# Mutating an antibody Fv against bacterial aspartyl-tRNA synthetase

Target, bacterial aspartyl-tRNA synthetase: MQIILNQTERDILFRQDPTTRHDGGYQSFLIHLQKNTNRATGDLTLTMQDLEKIPRYAFDYGNGGWEGRLKNIFQRHLGLRLGRE

Starting Fv, numbered sequentially along each chain: VH: DVQLQESGPSLVKPSQTLSLTCSVTGDSKRSYIWSWIRKFPGNRLEYMGYVLRSGVTDYNPSLKSRISITRDTSKNQYYLDLNSVTTEDTATYYCANGSFAYWGQGTLVTVSA VL: DIVLTQSPATLSVTPGNSVSLSCRASQSVSTNLHWYQQKSHESPRLLIKAASTLQSGIPSRFSGSGSGTDFTLSINSVETEDFGMYFCQQSQSFPLTFGGGTKLEIK

Predicted structure:
């Protein structure tokens, strides 16, 4: 699935420090998304694994910070439940 | 466990629309991405596209002008519509979840005059 | 589209022997390569996900390896129930694509 992130969405995604890549699955996932995003154009290709992980990390771990960030990046593209409803 | 079952006509005439239903039963709470795949005579598999439970879709560019994948979340059903079919669309059609851990049994659709 | 080339097209083996099936991608798919078995008149069955992760319920005689462009499915001590078609599938790039398959048959 190809989407185009606006500047605000890109800024939020790229706020994650790449040196945190090994801190956990969530941080590794954000750095993976950074690597697949053209920061200048906002082009991002989401794999089906990415589409599964986005709502899982947002909703299933009880972490409001993860939920808030993933909503701010992806809600415009995937809806209020990030593809689940 | 999730169970999927394809249903629809087994014979479709050229130029018509092929319409199939994937009925999903069982515990599907962690599955919200639903795919259509077809297998041609000769064992070639082609990924057709997916729909999210939210209604968001993505289609194989080879089919983009002819394919529509939709859903009815109240019935937990997912639909394939393929327009303007030819004999080259003769295949076994499968639905599957997003991880491909669960597949329907497949339904053979023959396109013939 | 990413092309997956499976070899050999047909592999004849005596039960009890070990075999390796090859899948080669036209460009890197990282570890986003999956393996399926399909027997006659059945739906595909997921065996290996993400190059090397054994799917729940799959016998441990199946294993996967590789990354990038070259991938291998290994079957240690083939059993009679293992005969059928094997497909690789990549999920790195949309559209998802499948290999042409390897037929595993009794020698």
């Amino acid at each position: 699935m190809q989407i185009i992130l606006n500047q605000t969405e890109r800024d939020i995604l790229f706020r994650q420090d790449p040196t945190t890549r090994h801190d956990g699955g969530y941080q590794s996932f954000l750095i993976h998304l950074q690597k697949n995003t053209n920061r200048a154009t906002g082009d991002l290709t989401l794999t089906m694994q990415d589409l599964e992980k986005i709502p899982r990390y947002a909703f299933d771990y009880g972490n409001g910070g993860w939920e808030g960030r993933l909503k701010n990046i992806f809600q415009r593209h995937l809806g209020l439940r990030l593809g689940r409803e | 466990d999730v169970q999927l079952q394809e249903s629809g006509p087994s014979l479709v005439k050229p130029s018509q629309t092929l319409s199939l239903t994937c009925s999903v039963t069982g515990d599907s709470k962690r599955s919200y991405i639903w795919s259509w795949i077809r297998k041609f005579p000769g064992n070639r598999l082609e990924y057709m596209g997916y729909v999210l439970r939210s209604g968001v879709t993505d289609y194989n560019p080879s089919l983009k002008s002819r394919i529509s994948i939709t859903r009815d979340t109240s019935k937990n059903q997912y639909y394939l519509d393929l327009n303007s079919v030819t004999t080259e669309d003769t295949a076994t059609y499968y639905c599957a979840n997003g991880s491909f851990a669960y597949w329907g049994q497949g339904t053979l659709v023959t396109v013939s005059a | 589209d990413i092309v997956l080339t499976q070899s050999p097209a047909t592999l004849s083996v005596t039960p009890g022997n070990s075999v390796s099936l090859s899948c080669r991608a036209s460009q890197s798919v990282s570890t986003n390569l999956h393996w399926y078995q399909q027997k006659s008149h059945e739906s595909p069955r997921l065996l290996i996900k993400a190059a090397s992760t054994l799917q729940s319920g799959i016998p441990s005689r199946f294993s996967g390896s590789g990354s990038g462009t070259d991938f291998t499915l290994s079957i240690n001590s083939v059993e009679t129930e293992d005969f059928g078609m094997y497909f690789c599938q990549q999920s790195q790039s949309f559209p998802l694509t499948f290999g042409g398959g390897t037929k595993l048959e009794i020698k």

All structures and binding effects described here are computed, and none has been measured.

## VH position 50 and CDR-H1

Here VH Y50W with VL F94E sharply lowers predicted binding. In the starting design, VH Y50 rests against target M48 and L51, and VL F94 grazes target M1. The mutant cannot be placed reliably on the target. A larger ring or a new charge may suit this nonpolar patch poorly. The starting design remains the reference.

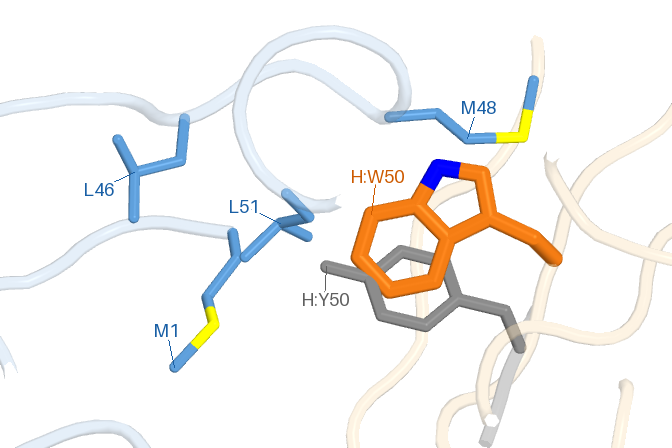
VH Y50W near target M1, M48 and L51, with the old side chain gray, the new one orange and target residues blue. Here and below, any dashes link polar atoms that lie close in one sampled model; a bond that most other predictions lack is treated as absent in the text.

With VH Y50F/T57P/S99A, the Fv is predicted to bind more tightly and becomes the reference. VH F50 keeps target M48 and L51 and adds M1, so shedding the hydroxyl may suit these nonpolar neighbours. VH positions 57 and 99 make no lasting contact before or after. VH R53 and S54 gain hydrogen bonds to the backbone of target G83 and L78 respectively, while VH D58 loses its bond to target M1. No single mutation can take the credit.

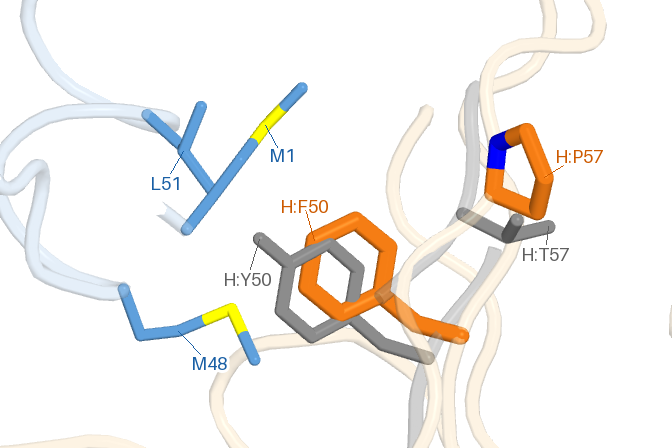
VH Y50F/T57P with target M1, M48 and L51.

VH Y32D/D58P: a much worse predicted binder. In the reference, VH Y32 hydrogen-bonds to the backbone of target L51 and E52 and lies against E52, P55 and R84, while VH D58 touches target M1. No dependable pose emerges. Aspartate probably lacks the tyrosine's reach and may repel target E52, and proline could distort CDR-H2.

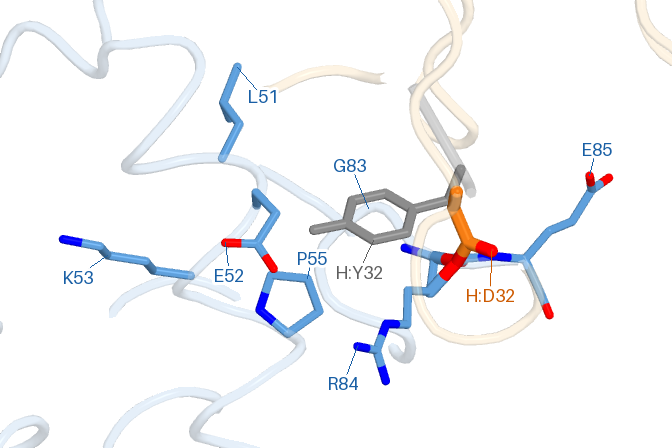
VH Y32D beside target L51, E52, P55 and R84.

Here VH Y32N/F50Y greatly weakens modelled binding. The pose is uncertain, so only the old contacts are a guide. VH F50Y restores a tyrosine that the starting design accommodates, which casts more suspicion on VH Y32N. Asparagine can form hydrogen bonds, but is probably too small to reach the target's helix backbone while covering its P55 and R84.

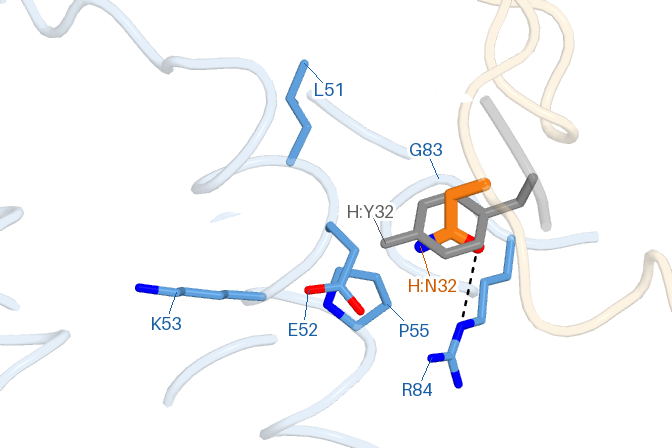
VH Y32N beside target L51, E52, P55 and R84.

## CDR-H2 and the target's C-terminal loop

VH R53Y with VL F94M is expected to bind far more loosely. VH R53 forms a backbone hydrogen bond with target G83 and leans on target R84, while VL F94 covers target M1, T47 and M48. The mutant has no trustworthy placement. Losing either the charge near the target's C-terminus or the flat VL ring could be responsible.

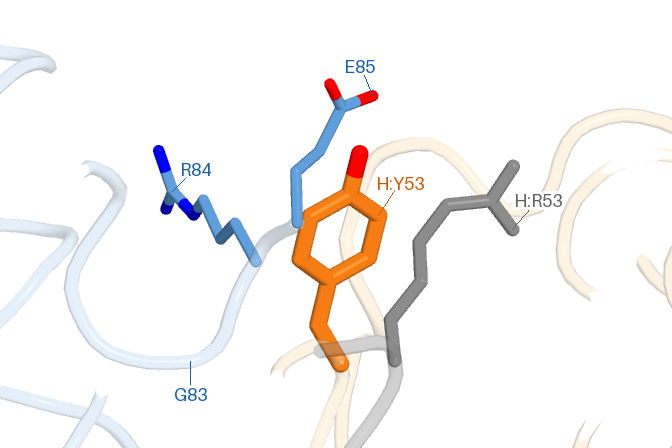
VH R53Y, overlaid on the reference pose, with target G83, R84 and E85.

VH R30V/S54W: a much poorer binder in the prediction. VH R30 forms a salt bridge with target D60, which valine cannot do. VH S54 tucks against target G83 and E85 and hydrogen-bonds to the backbone of target L78 and G83. The new contacts are unresolved, but tryptophan plausibly crowds this close approach.

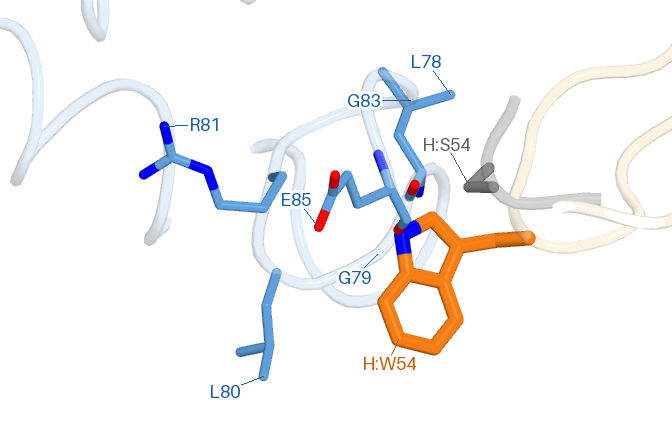
VH S54W, overlaid on the reference pose, with target L78, G79, G83 and E85.

Here VH S54K alone cuts predicted binding severely, leaving no reliable pose. Serine's short hydroxyl reaches the backbone of target L78 while its own backbone pairs with target G83. A long, charged lysine probably cannot keep that spacing.

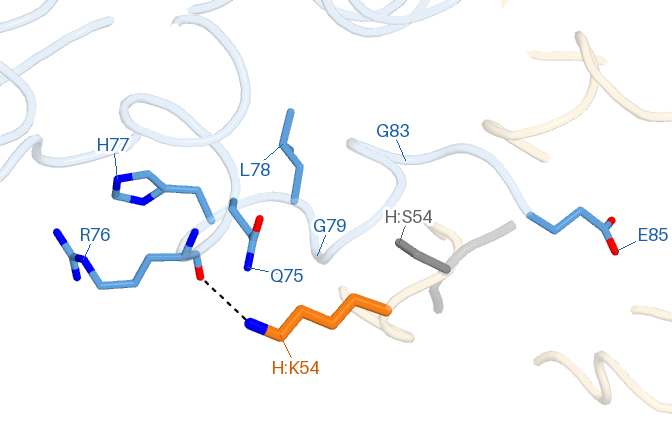
VH S54K near target H77, L78, G79 and G83.

With VH I33A/R53T, the Fv is modelled as binding more loosely. VH A33 gives up the isoleucine's contacts with target M48 and L51. VH T53 keeps the backbone bond to target G83 and touches target R84 and E85, while VH Y32 trades target P55 and R84 for M48. Lost packing in CDR-H1 is a plausible cause, though the mutations are not separated.

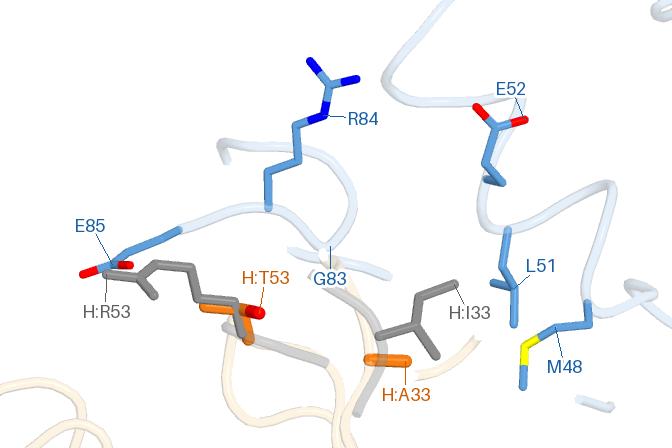
VH I33A/R53T with target M48, L51, G83, R84 and E85.

## Around target M48, Q49 and L51

VH W34F with VL N32Y: a better predicted binder, and the new reference. VL N32 hydrogen-bonds to target Q49, whereas VL Y32 packs against it, so a broad ring may serve this glutamine better than a small polar group. VH position 34 has no persistent target contact with either residue, but could contribute through the shape of the loop.

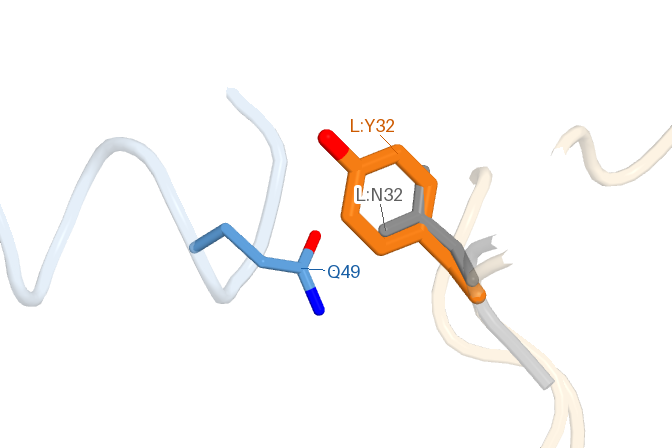
VL N32Y beside target Q49.

Here VH Y32W/S35F/S54R lowers predicted binding. VH W32 still covers target E52, P55 and R84 and adds G83, but lacks the tyrosine's hydrogen bonds. VH R54 also loses the serine's bonds and only brushes target L78, G83 and R84. VH F35 meets target M48, which serine scarcely reaches. The lost bonds may outweigh that packing, and none of these mutations is kept.

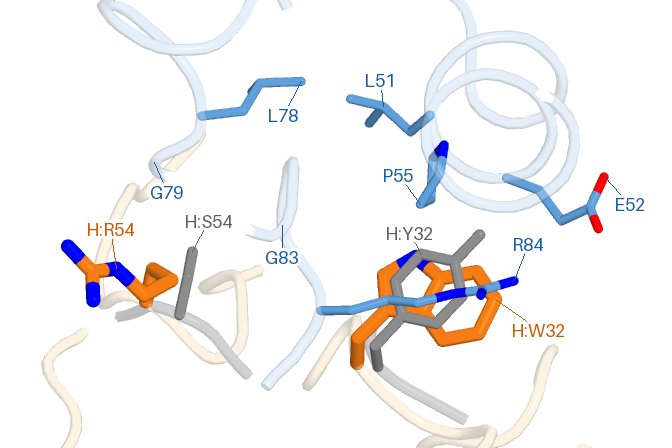
VH Y32W/S54R with target L51, E52, P55, L78 and G83.

VH I33T/L52F/S54D is predicted to bind much more loosely, with no settled pose. In the reference, VH I33 contacts target M48 and L51, and VH L52 and S54 sit against target G83. Added polarity by the helix, added bulk by the loop and a negative charge near target E85 could each do harm.

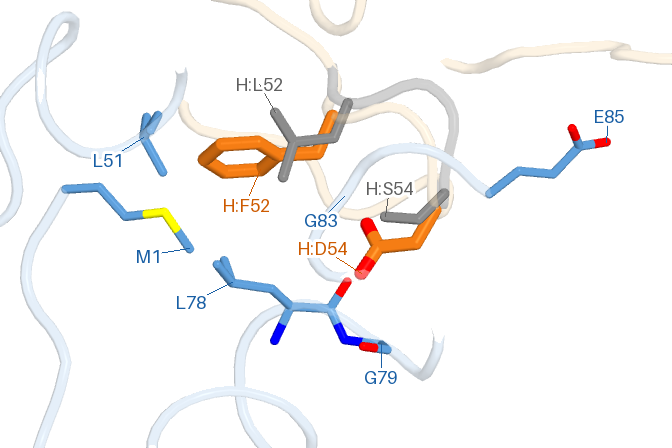
VH L52F/S54D, overlaid on the reference pose, with target L78, G79, G83 and E85.

VH S35W: a far better predicted binder, carried forward as the reference. Tryptophan packs against target M48, where serine makes only glancing contact. VH F100 now meets that methionine too, and VH L52 and S54 gain target L78 and G79 respectively. VH I33 lets go of target M48 and VH Y32 loses its bond to target E52, while VH R30 no longer sits near the like-charged target R56. The gain belongs to this one mutation, probably because the indole fills space around the methionine.

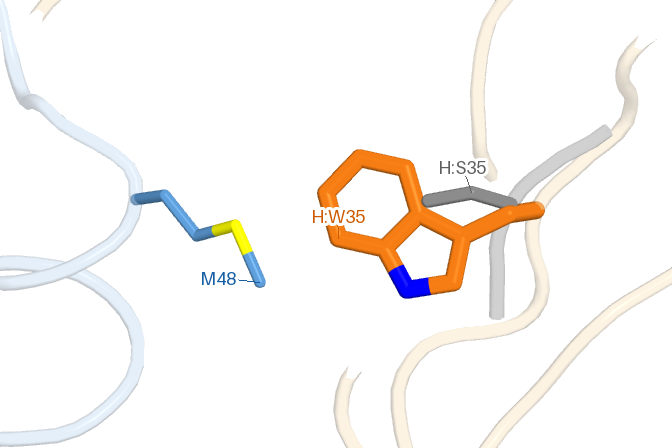
VH S35W beside target M48.

Here VH Y32L with VL S91H reduces computed binding. VH L32 keeps target G83 and R84 but loses P55 and the bond to the L51 backbone. VL H91 retains hydrogen bonding to target Q49 and adds target M48, which VL L96 releases. New salt bridges from VH R53 and R71 to target E85 apparently do not make up for the losses.

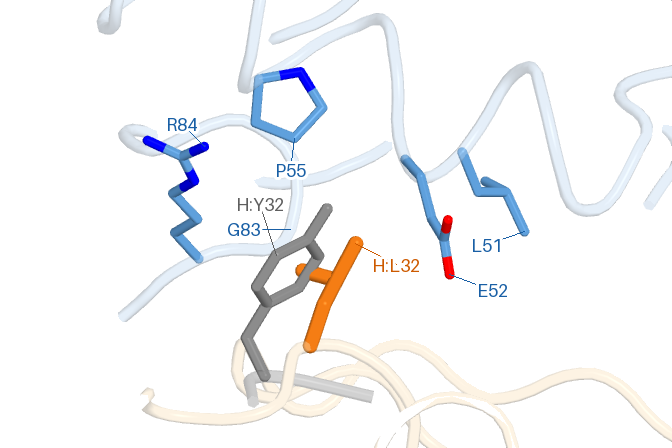
VH Y32L beside target L51, P55, G83 and R84.

## CDR-H3, CDR-L3 and their neighbours

With VH R53Q/S54D/A99F, the Fv is expected to bind far more weakly, and its pose shifts. VH Q53 and D54 hydrogen-bond to target H77 instead of G83. VH F99 spreads over target M48, L51, E52 and R84, where alanine only skims M48, and VH Y32 loses target L51, P55 and G83. The new contacts seem a poor exchange for the original alignment.

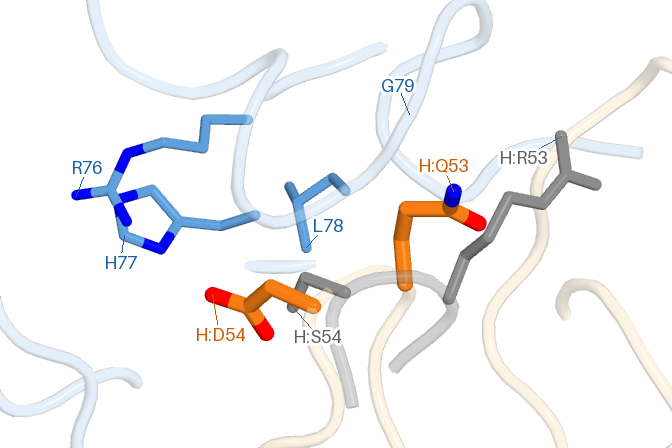
VH R53Q/S54D with target H77, L78 and G79, the reference Fv overlaid on the new pose.

VH K29H/S54R/A99P: a much worse binder by prediction, with no credible placement. In the reference, VH K29 makes no regular target contact and VH A99 hardly reaches target M48, whereas VH S54 bonds to the target's loop. Losing the serine fits the earlier designs, though proline may also bend CDR-H3.

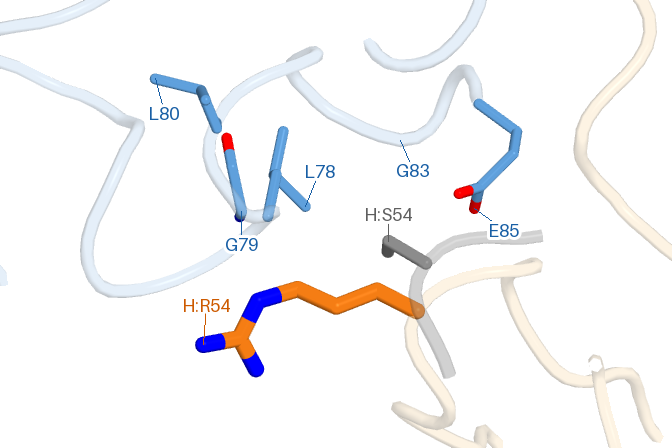
VH S54R near target L78, G79, G83 and E85.

Here VL F94G/L96V strongly lowers predicted binding. VL F94 lies across target T47, M48 and L51, and VL L96 also touches M48. The mutant's pose is undetermined, but both replacements are smaller and probably leave this largely nonpolar patch less covered. Glycine may also loosen CDR-L3.

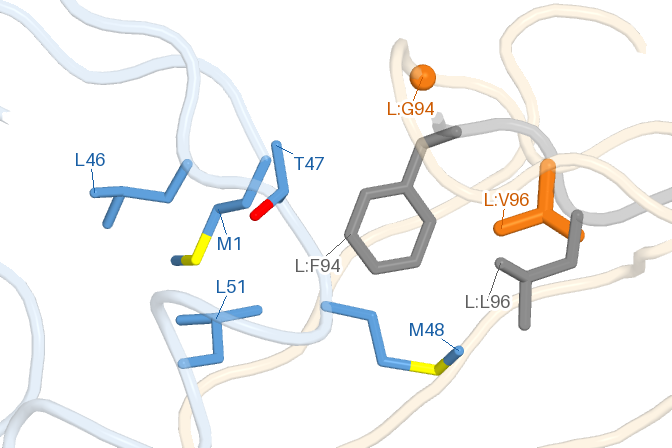
VL F94G/L96V with target T47, M48 and L51.

VH F100Y is modelled as binding much more loosely. VH F100 contacts target M48, but the tyrosine holds no stable contact. VH Y32 moves its hydrogen bond from target L51 to E52, and VH L52 loses target L78, although VH I33 regains target M48. Only a hydroxyl is added, which suggests a site with little room for it or no polar partner.

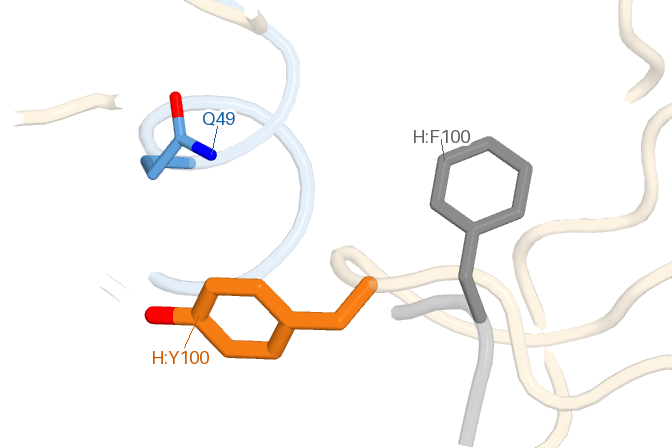
VH F100Y with target Q49, the reference Fv overlaid on the new pose.

VH F50N/F100Y: a far weaker predicted binder, with an unresolved pose. Asparagine removes the ring resting on target L51, and tyrosine again replaces the phenylalanine against target M48. Because VH F100Y is very costly alone, the share of VH F50N is unknown. The reference stands.

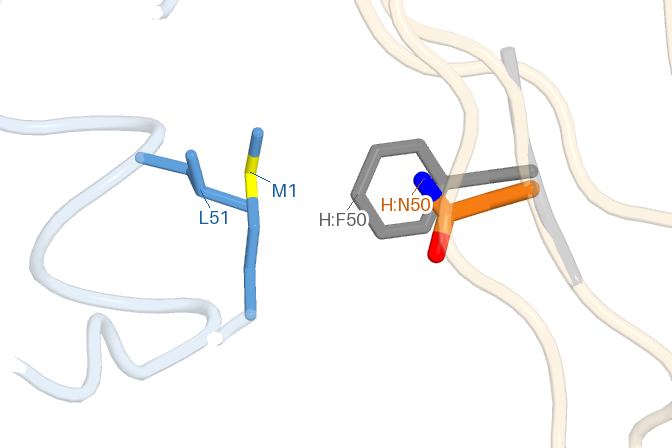
VH F50N, overlaid on the reference pose, with target M1 and L51.

## The whole interface

The best design carries VH W34F/S35W/Y50F/T57P/S99A and VL N32Y, and is predicted to bind far better than the start.

Its sequence: VH: DVQLQESGPSLVKPSQTLSLTCSVTGDSKRSYIFWWIRKFPGNRLEYMGFVLRSGVPDYNPSLKSRISITRDTSKNQYYLDLNSVTTEDTATYYCANGAFAYWGQGTLVTVSA VL: DIVLTQSPATLSVTPGNSVSLSCRASQSVSTYLHWYQQKSHESPRLLIKAASTLQSGIPSRFSGSGSGTDFTLSINSVETEDFGMYFCQQSQSFPLTFGGGTKLEIK

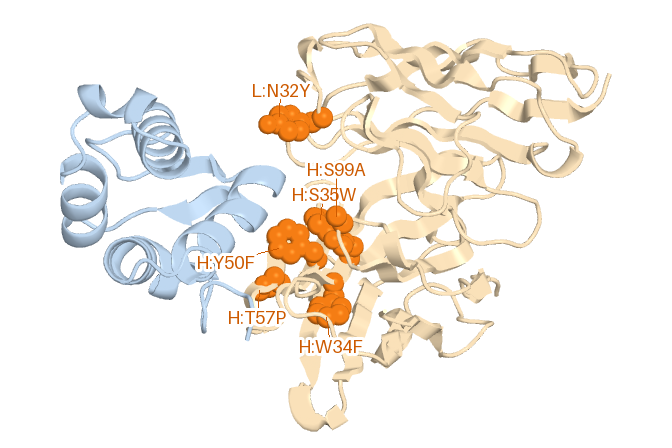
The final complex, with the target pale blue, the Fv pale orange and side chains that differ from the start as orange spheres.

The predictions favor a nonpolar, largely aromatic enclosure for target M48 and L51. Single mutations support tryptophan at VH 35 and phenylalanine at VH 100, while the evidence for VH F50, VL F94 and VL L96 comes from combined changes. Next to this patch, target Q49 takes hydrogen bonds from VL S91 and packing from VL Y32.

They also favor hydrogen bonds to the target's backbone. Tyrosine at VH 32 bonds to target L51 while covering target P55 and R84. A small serine at VH 54, together with the backbone of VH R53, holds the target at L78 and G83.

The changes to avoid are bulk or charge at VH 54, a hydroxyl on VH F100 and, less directly shown, replacing VH Y32 or shrinking the nonpolar side chains of CDR-L3. Extra contacts or salt bridges bring no predicted gain in designs that give up the backbone bonds of VH Y32 or S54.